# A nanobody interface on a 2Fe-2S ferredoxin

The target is a 2Fe-2S ferredoxin, a small iron-sulfur protein that carries electrons. The site spans several strands, a short helix and neighbouring loops, mixing hydrophobic and charged side chains.

Target sequence: MIPQTVKVIFIINDTEEKMVDAQIGLSLLEVAHHNKIDLEGACEGSLACSTCHVIVDPGWYKKLPLPVEEEEDMLDLAFGLTNTSRLGCQIIITEELDGLIVKLPIATRNVSLL

Starting nanobody: EVQLVESGGGVVQPGGSLRLSCAASGFTFSKYNDAWYRQAAGIERELIASITPSGRTYYVDSVKGRFTISRDNSENTMYLQMNSLRAEDTGLYYCARWELTPRGRLYWGQGTLVTVSS

Structure prediction before any mutation:
């Protein structure tokens, strides 16, 4: 059985692009970790933190399922929140997301400096 | 002051071609994800093509193989080459620029009308 993948693009530090193969069914957080992209996930996707915050390309944001109330509440605590912010653990990779573009926020950069 | 100005829209027969241009001015940041959106009557704007700072492109399925996005960094202009136009391609075409800084914003042009008449 060959795993199905799509391409996902992470924008890091405002300038670095990493295009990765994202296995369908994984969360974006898991994809980042599998590809050694420094996306924090302190609560490991339990919606108990906002450290997996990503900023989604506005055109792609409309294609994602609406966040559930628990995600919205946790996002309100995120550093650097934008109109297209999501938690990476809540974005599940599907075939429809081939070409998804996200950028890491300032808070992720701050974590890297620690 | 930042500005995006589209041009090149017009009336064309089905199967025809148009080339849209988007001239950018007033931007001071160096990295953008540039895109074309399309708005048909009664429908929200939809992303149809994009190009990353490194030149990677994306297209929605309905235009893939027919449209080509490109960018001329020396002229600070992006383009959309539209071939094999269909009646359903009729709409307002907007260029957009997503500034990739941490506080970056999405900027819009005013739109250029494309009409594909049968």
């Amino acid at each position: 059985m060959i795993p199905q993948t799509v391409k996902v693009i992470f924008i890091i530090n405002d300038t670095e692009e990493k295009m990765v193969d994202a296995q369908i069914g994984l969360s974006l957080l898991e994809v980042a970790h599998h590809n050694k992209i420094d996306l924090e996930g302190a609560c490991e996707g339990s919606l108990a933190c906002s450290t997996c915050h990503v900023i989604v390309d506005p055109g792609w944001y409309k294609k994602l399922p609406l966040p559930v109330e628990e995600e919205e509440d946790m996002l309100d605590l995120a550093f650097g929140l934008t109109n297209t912010s999501r938690l990476g653990c809540q974005i599940i990779i599907t075939e429809e997301l081939d070409g998804l573009i996200v950028k890491l926020p300032i808070a992720t950069r701050n974590v890297s400096l620690l | 002051e930042v500005q995006l100005v589209e041009s090149g829209g017009g009336v064309v027969q089905p199967g025809g071609s148009l080339r849209l241009s988007c001239a950018a001015s007033g931007f001071t940041f160096s990295k953008y994800n540039d895109a074309w959106y399309r708005q048909a009557a009664g429908i929200e704007r939809e992303l149809i093509a994009s190009i990353t700072p490194s030149g990677r492109t994306y297209y929605v399925d309905s235009v893939k193989g027919r449209f080509t996005i490109s960018r001329d960094n020396s002229e600070n202009t992006m383009y959309l080459q539209m071939n094999s136009l269909r009646a359903e391609d009729t709409g307002l075409y907007y260029c957009a620029r997503w500034e990739l800084t941490p506080r970056g914003r999405l900027y819009w042009g005013q739109g250029t009308l494309v009409t594909v008449s049968s």

Residues are numbered sequentially along each chain, not by an antibody scheme. All structures and outcomes here are computed from models of the interface, not measured. Each mutant is made from, and compared with, the best design so far, called the current lead.

## The CDR2 edge and the CDR3 patch

The first mutant combines P53Y and R56A in CDR2. Binder P53 grazes target E17, while R56 forms a salt bridge with E17 and rests against target M19. Predicted binding is much weaker, and the mutant cannot be placed reliably. Tyrosine may distort the loop, or alanine may give up too much contact; the two effects cannot be separated.

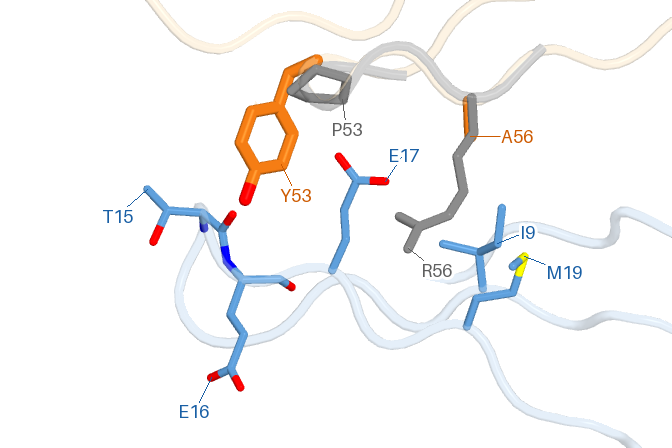
P53Y and R56A overlaid on the lead's pose near target E17 and M19, with old side chains gray, new ones orange and target residues blue. The close-ups each come from a single predicted structure, whose polar contacts are dashed; the description keeps to bonds found in a majority of the models.

Y58M, W98N and L100E replace binder residues that touch, respectively, target W60, the target's I55–P58 stretch and K103, and target I11. Computed binding goes down. The pose is uncertain, but stripping aromatic and aliphatic surface from these patches is a plausible cause.

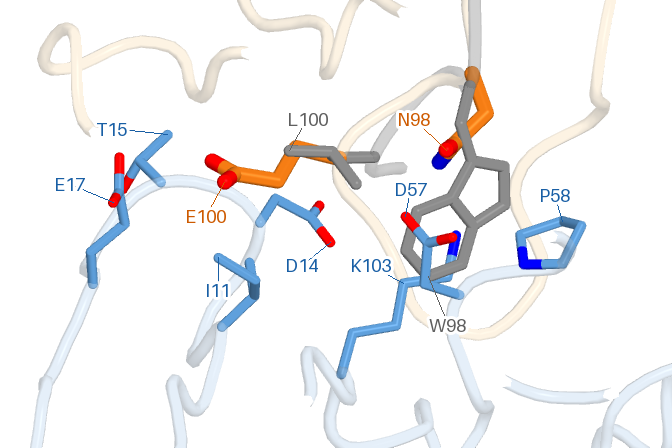
W98N and L100E overlaid on the lead's pose near target I11, D57, P58 and K103.

R56N changes only the binder arginine that pairs with target E17 and touches M19. Predicted binding is much stronger, and this mutant becomes the current lead. N56 sits against target I9 and M19. The salt bridge appears dispensable, and a compact, neutral side chain may suit this hydrophobic edge better than a long, charged one.

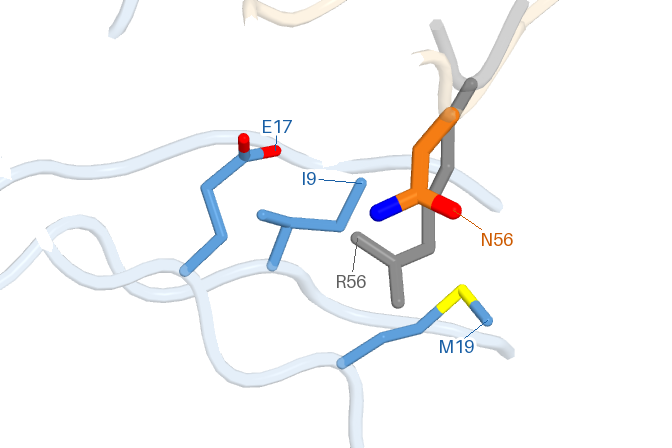
R56N beside target I9, E17 and M19.

N33S, W98Y and L100V shrink the binder residues that hydrogen-bond to target D57, cover target I55–P58 and K103, and touch target I11. Computed binding drops sharply, leaving no dependable pose. Each mutation is fairly conservative, which suggests that size and shape matter at one or more of these positions.

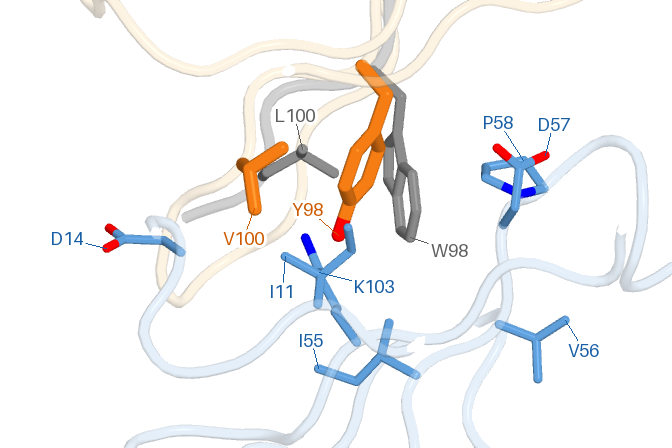
W98Y and L100V overlaid on the lead's pose near target I11, I55–P58 and K103.

## Around target D14 and T15

F29S comes paired with P102G. Binder F29 has no lasting target contact, and P102 leans on target I106. Predicted binding is stronger, so both mutations are carried forward. The G102 backbone hydrogen-bonds to target D14 and K103. Binder L100 also gains a backbone bond to that lysine, while binder E99 and T101 lose theirs. Glycine adds flexibility and the backbone NH that proline lacks, which may let CDR3 resettle, though F29S could also contribute.

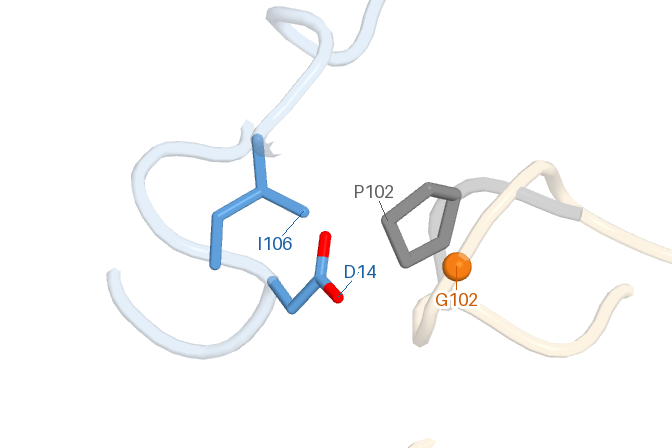
P102G beside target D14 and I106.

The next mutant carries K31R, N33V and E99D. Binder K31 brushes target D14 and T15, N33 hydrogen-bonds to target D57, and E99 has no steady partner. Computed binding goes up, making this the current lead. R31 lies against T15 and hydrogen-bonds to the backbone of D14 and T15. V33 only skims target D57 and I101, and D99 remains unengaged. Binder L100 gains packing against target K103, while binder T101 eases off D14. Arginine's reach and hydrogen-bond donors may explain the gain, but no mutation is isolated.

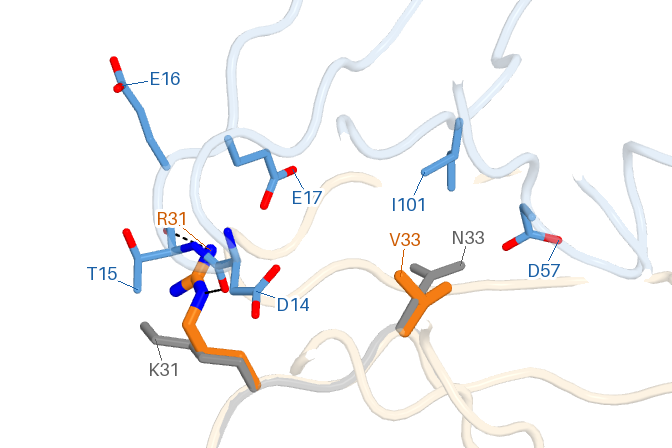
K31R and N33V with target D14, T15, D57 and I101.

T101I alters a binder threonine now in only marginal contact with target D14. Predicted binding is about the same, and the mutation is not kept. Isoleucine makes equally little contact, so its hydrophobic surface probably goes unused.

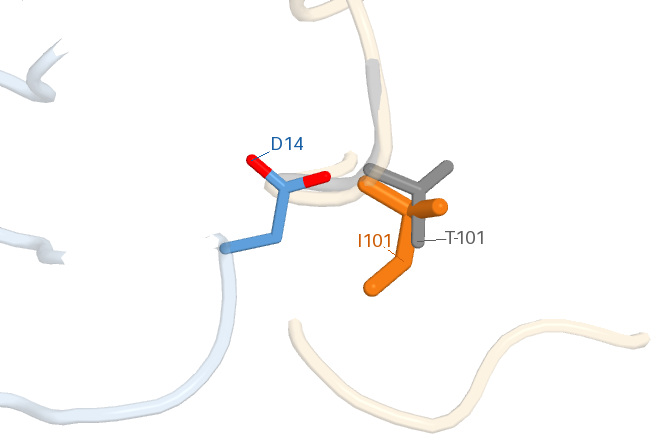
Binder T101I beside target D14.

## The E17 strand and the CDR3 face

T52Y replaces a binder threonine that nestles against target E17 and hydrogen-bonds to it. Computed binding falls steeply. Y52 touches target I9 and E17 without that bond, and the pose shifts. Binder Y37 loses its hold on target G59, and R31 its bond to target T15, despite new contacts with target K7, D14 and K63. The ring seems too large to fit without moving the nanobody.

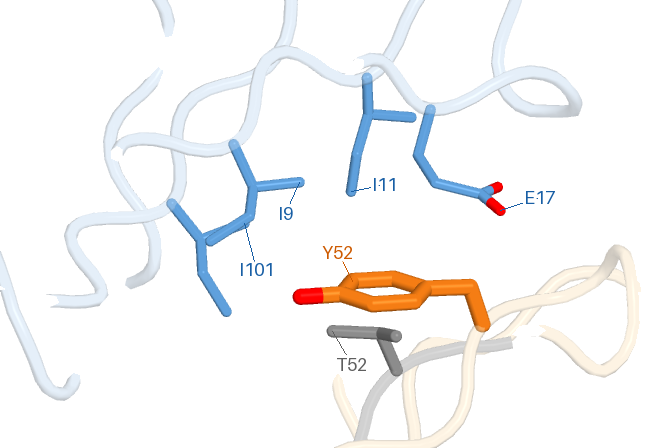
T52Y among target I9, I11, E17 and I101.

T101S trims the binder residue that grazes target D14. Computed binding hardly moves, and the current lead stays. Serine also just brushes D14, and binder L100 loses its packing against target K103. With both isoleucine and serine tolerated, this side chain appears to matter little.

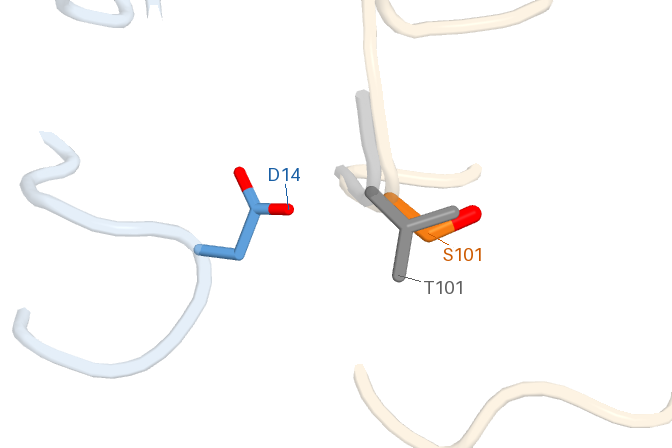
Binder T101S beside target D14.

W98H, R103G and L106M all fall in CDR3. Binder W98 covers target V56–P58 and K103, binder R103 meets target G80 and T82, and binder L106 touches target P58. Predicted binding is far weaker. H98 hydrogen-bonds to D57 but keeps only P58 as a packing partner, G103 scarcely reaches T82, and M106 retains P58. Binder G102 and R31 lose their bonds to target D14 and T15, respectively. The new polar contact probably cannot repay the surface lost with two large side chains.

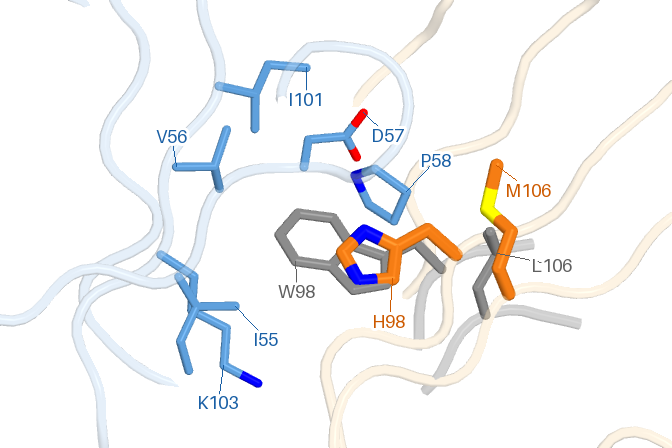
W98H and L106M with target V56, D57, P58 and K103.

R31Y exchanges the binder arginine that bonds to the backbone of target D14 and T15. Predicted binding is essentially unchanged, so arginine stays. Y31 lies against both residues and hydrogen-bonds to the target backbone at T15, E16 and E17. Either side chain seems able to satisfy this exposed backbone, so positive charge is probably unnecessary.

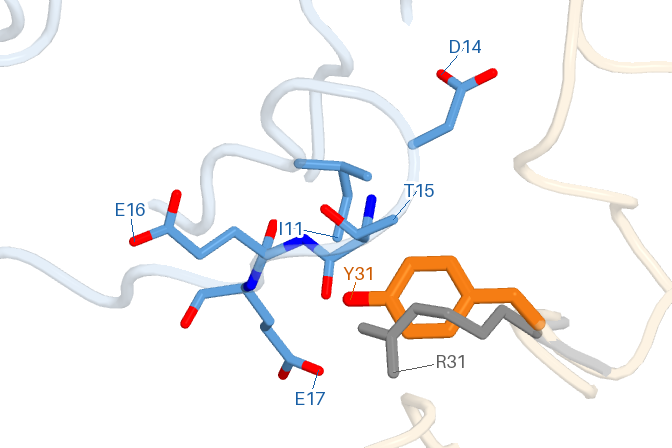
R31Y alongside target D14, T15, E16 and E17.

S54T adds a methyl group to a binder serine that touches target E17 and bonds to it through both backbone and side chain. Computed binding holds level, and serine is retained. Threonine makes the same contacts, presumably because the hydroxyl survives.

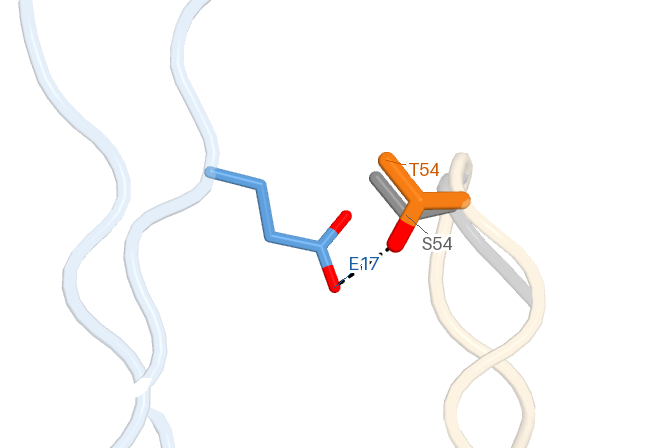
S54T beside target E17.

## CDR2 and the neighbouring loops

S50I, T52H and S54R enlarge three binder residues: S50, which skims target I101, and T52 and S54, which hydrogen-bond to target E17. Predicted binding is much weaker, and no trustworthy pose emerges. Crowding around E17 would be consistent with T52Y, although any of the three mutations could contribute.

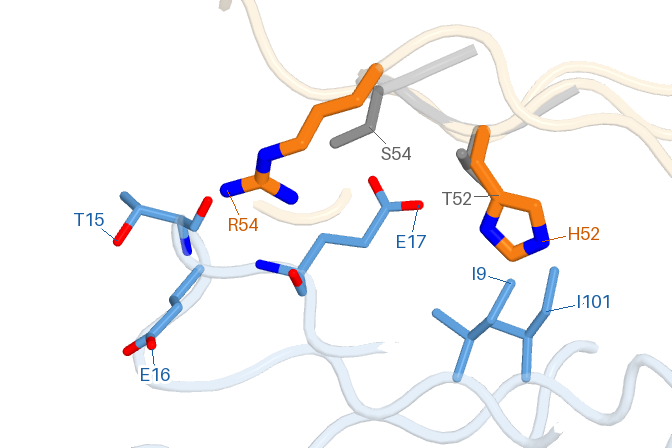
T52H and S54R overlaid on the lead's pose near target I9, E17 and I101.

R31Y, T52I and W98R span all three binder loops, changing residues that meet target D14 and T15, target E17, and target V56–P58 and K103. Computed binding goes far down, with no reliable placement. Since R31Y alone is neutral, the likelier causes are the lost hydroxyl at position 52 and the lost aromatic face at 98.

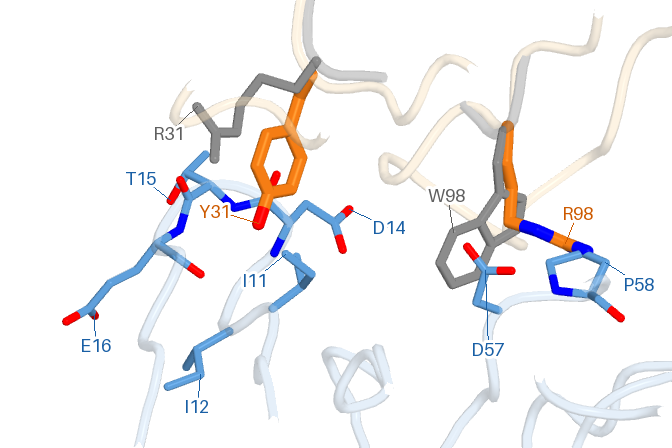
W98R and R31Y overlaid on the lead's pose near target D14, T15, D57 and P58.

P53R and S54K put positive charges where binder P53 grazes target E17 and S54 bonds to it. Predicted binding is weaker. R53 only brushes target T15 and E17, while K54 keeps backbone-mediated bonds to E17 without forming a salt bridge. Binder R31 gains packing against target D14 but loses its bond to T15. The charges seem to find no partner, and removing proline may loosen the loop.

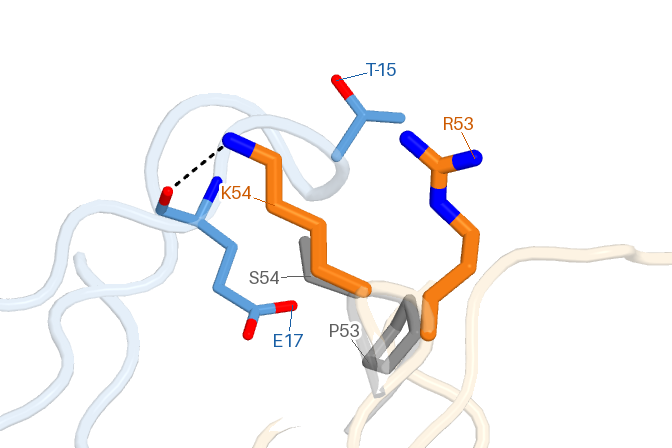
P53R and S54K beside target T15 and E17.

Another mutant joins R31Y and W98R with R103G. The original binder residues contact target D14 and T15, target V56–P58 and K103, and target G80 and T82. Computed binding drops heavily, and the pose is unresolved. T52 is intact here, so suspicion falls on CDR3: arginine may fit poorly beside target K103, and glycine has no side chain to offer the target's G80–T82 loop.

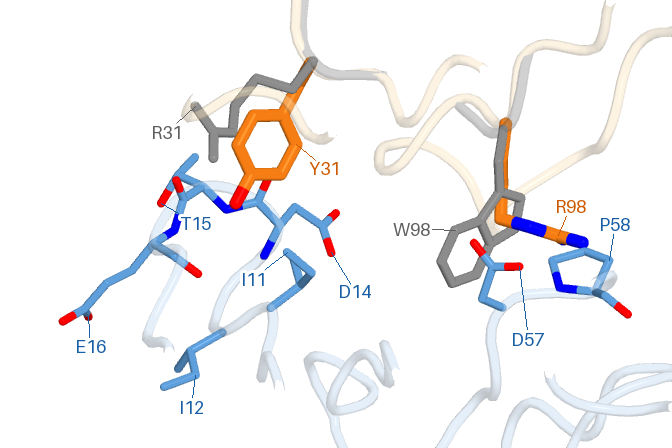
W98R and R31Y overlaid on the lead's pose, with target I11, D14, T15, D57 and P58.

T52R swaps the binder threonine bonded to target E17 for a long, basic residue. Predicted binding weakens. R52 does form a salt bridge with E17 and touches target I9 and I101, and binder E44 pairs with target K62. However, binder S54 loses its backbone bond to E17, and N56 leaves target I9 and M19. The added bulk apparently costs its neighbours more than the charge pairs return.

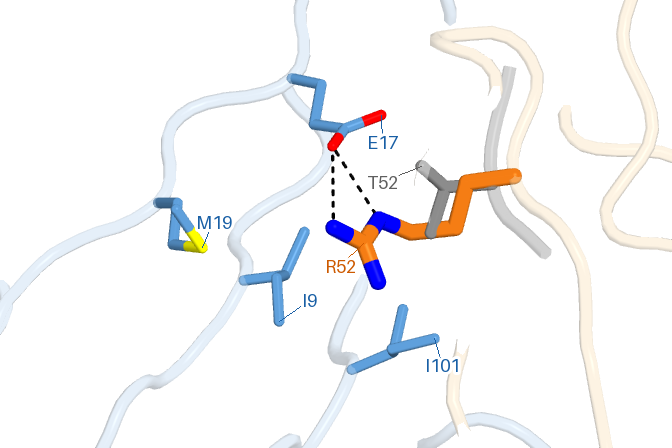
T52R among target I9, E17, M19 and I101.

S54K and G102N change the binder serine bonded to target E17 and the glycine whose backbone bonds to target D14 and K103. Computed binding is about level, and neither mutation is kept. The backbone bonds persist at both positions, though binder L100 loses its packing against target K103. This tolerance of K54 suggests that P53R was the costlier half of the earlier pair.

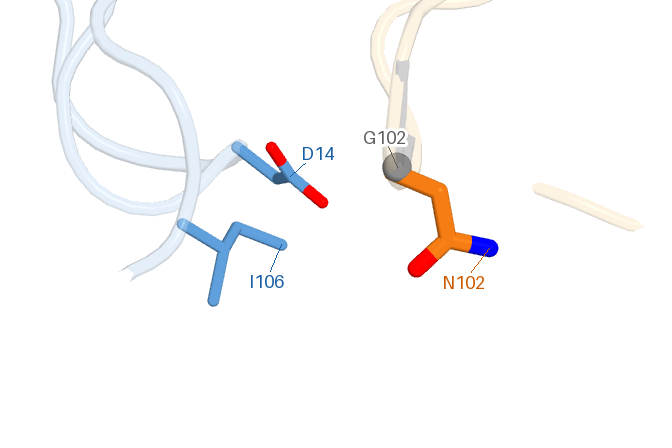
G102N beside target D14 and I106.

## The interface as a whole

The best design carries F29S, K31R, N33V, R56N, E99D and P102G. Its predicted binding is much stronger than that of the starting nanobody, and its interface is modelled with confidence.

Final sequence: EVQLVESGGGVVQPGGSLRLSCAASGFTSSRYVDAWYRQAAGIERELIASITPSGNTYYVDSVKGRFTISRDNSENTMYLQMNSLRAEDTGLYYCARWDLTGRGRLYWGQGTLVTVSS

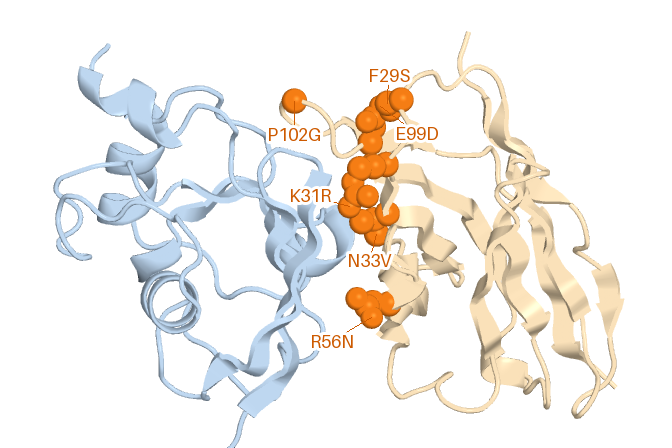
The final complex, with the target pale blue, the binder pale orange and side chains that differ from the start as orange spheres.

The predictions favor compact, polar CDR2 residues around target E17: threonine at 52, serine or threonine at 54 (lysine also appears tolerated), and asparagine at 56. In the final model, N56 bonds to E17 as well as covering target I9 and M19. At binder position 31, arginine or tyrosine can engage the target backbone around T15.

In CDR3, the predictions favor keeping the broad W98 ring over target V56–P58, L100 against target I11 and K103, and R103 on the target's G80–T82 loop, although these are changed only in combinations. Binder position 102 seems to need an available backbone, as glycine or asparagine provides, while 101 is permissive. Binder Y37, R45, L47, Y58 and L106 complete the interface along the target helix.

The models argue against bulk at binder position 52, even when it brings a salt bridge, and, less directly, against replacing P53 or W98.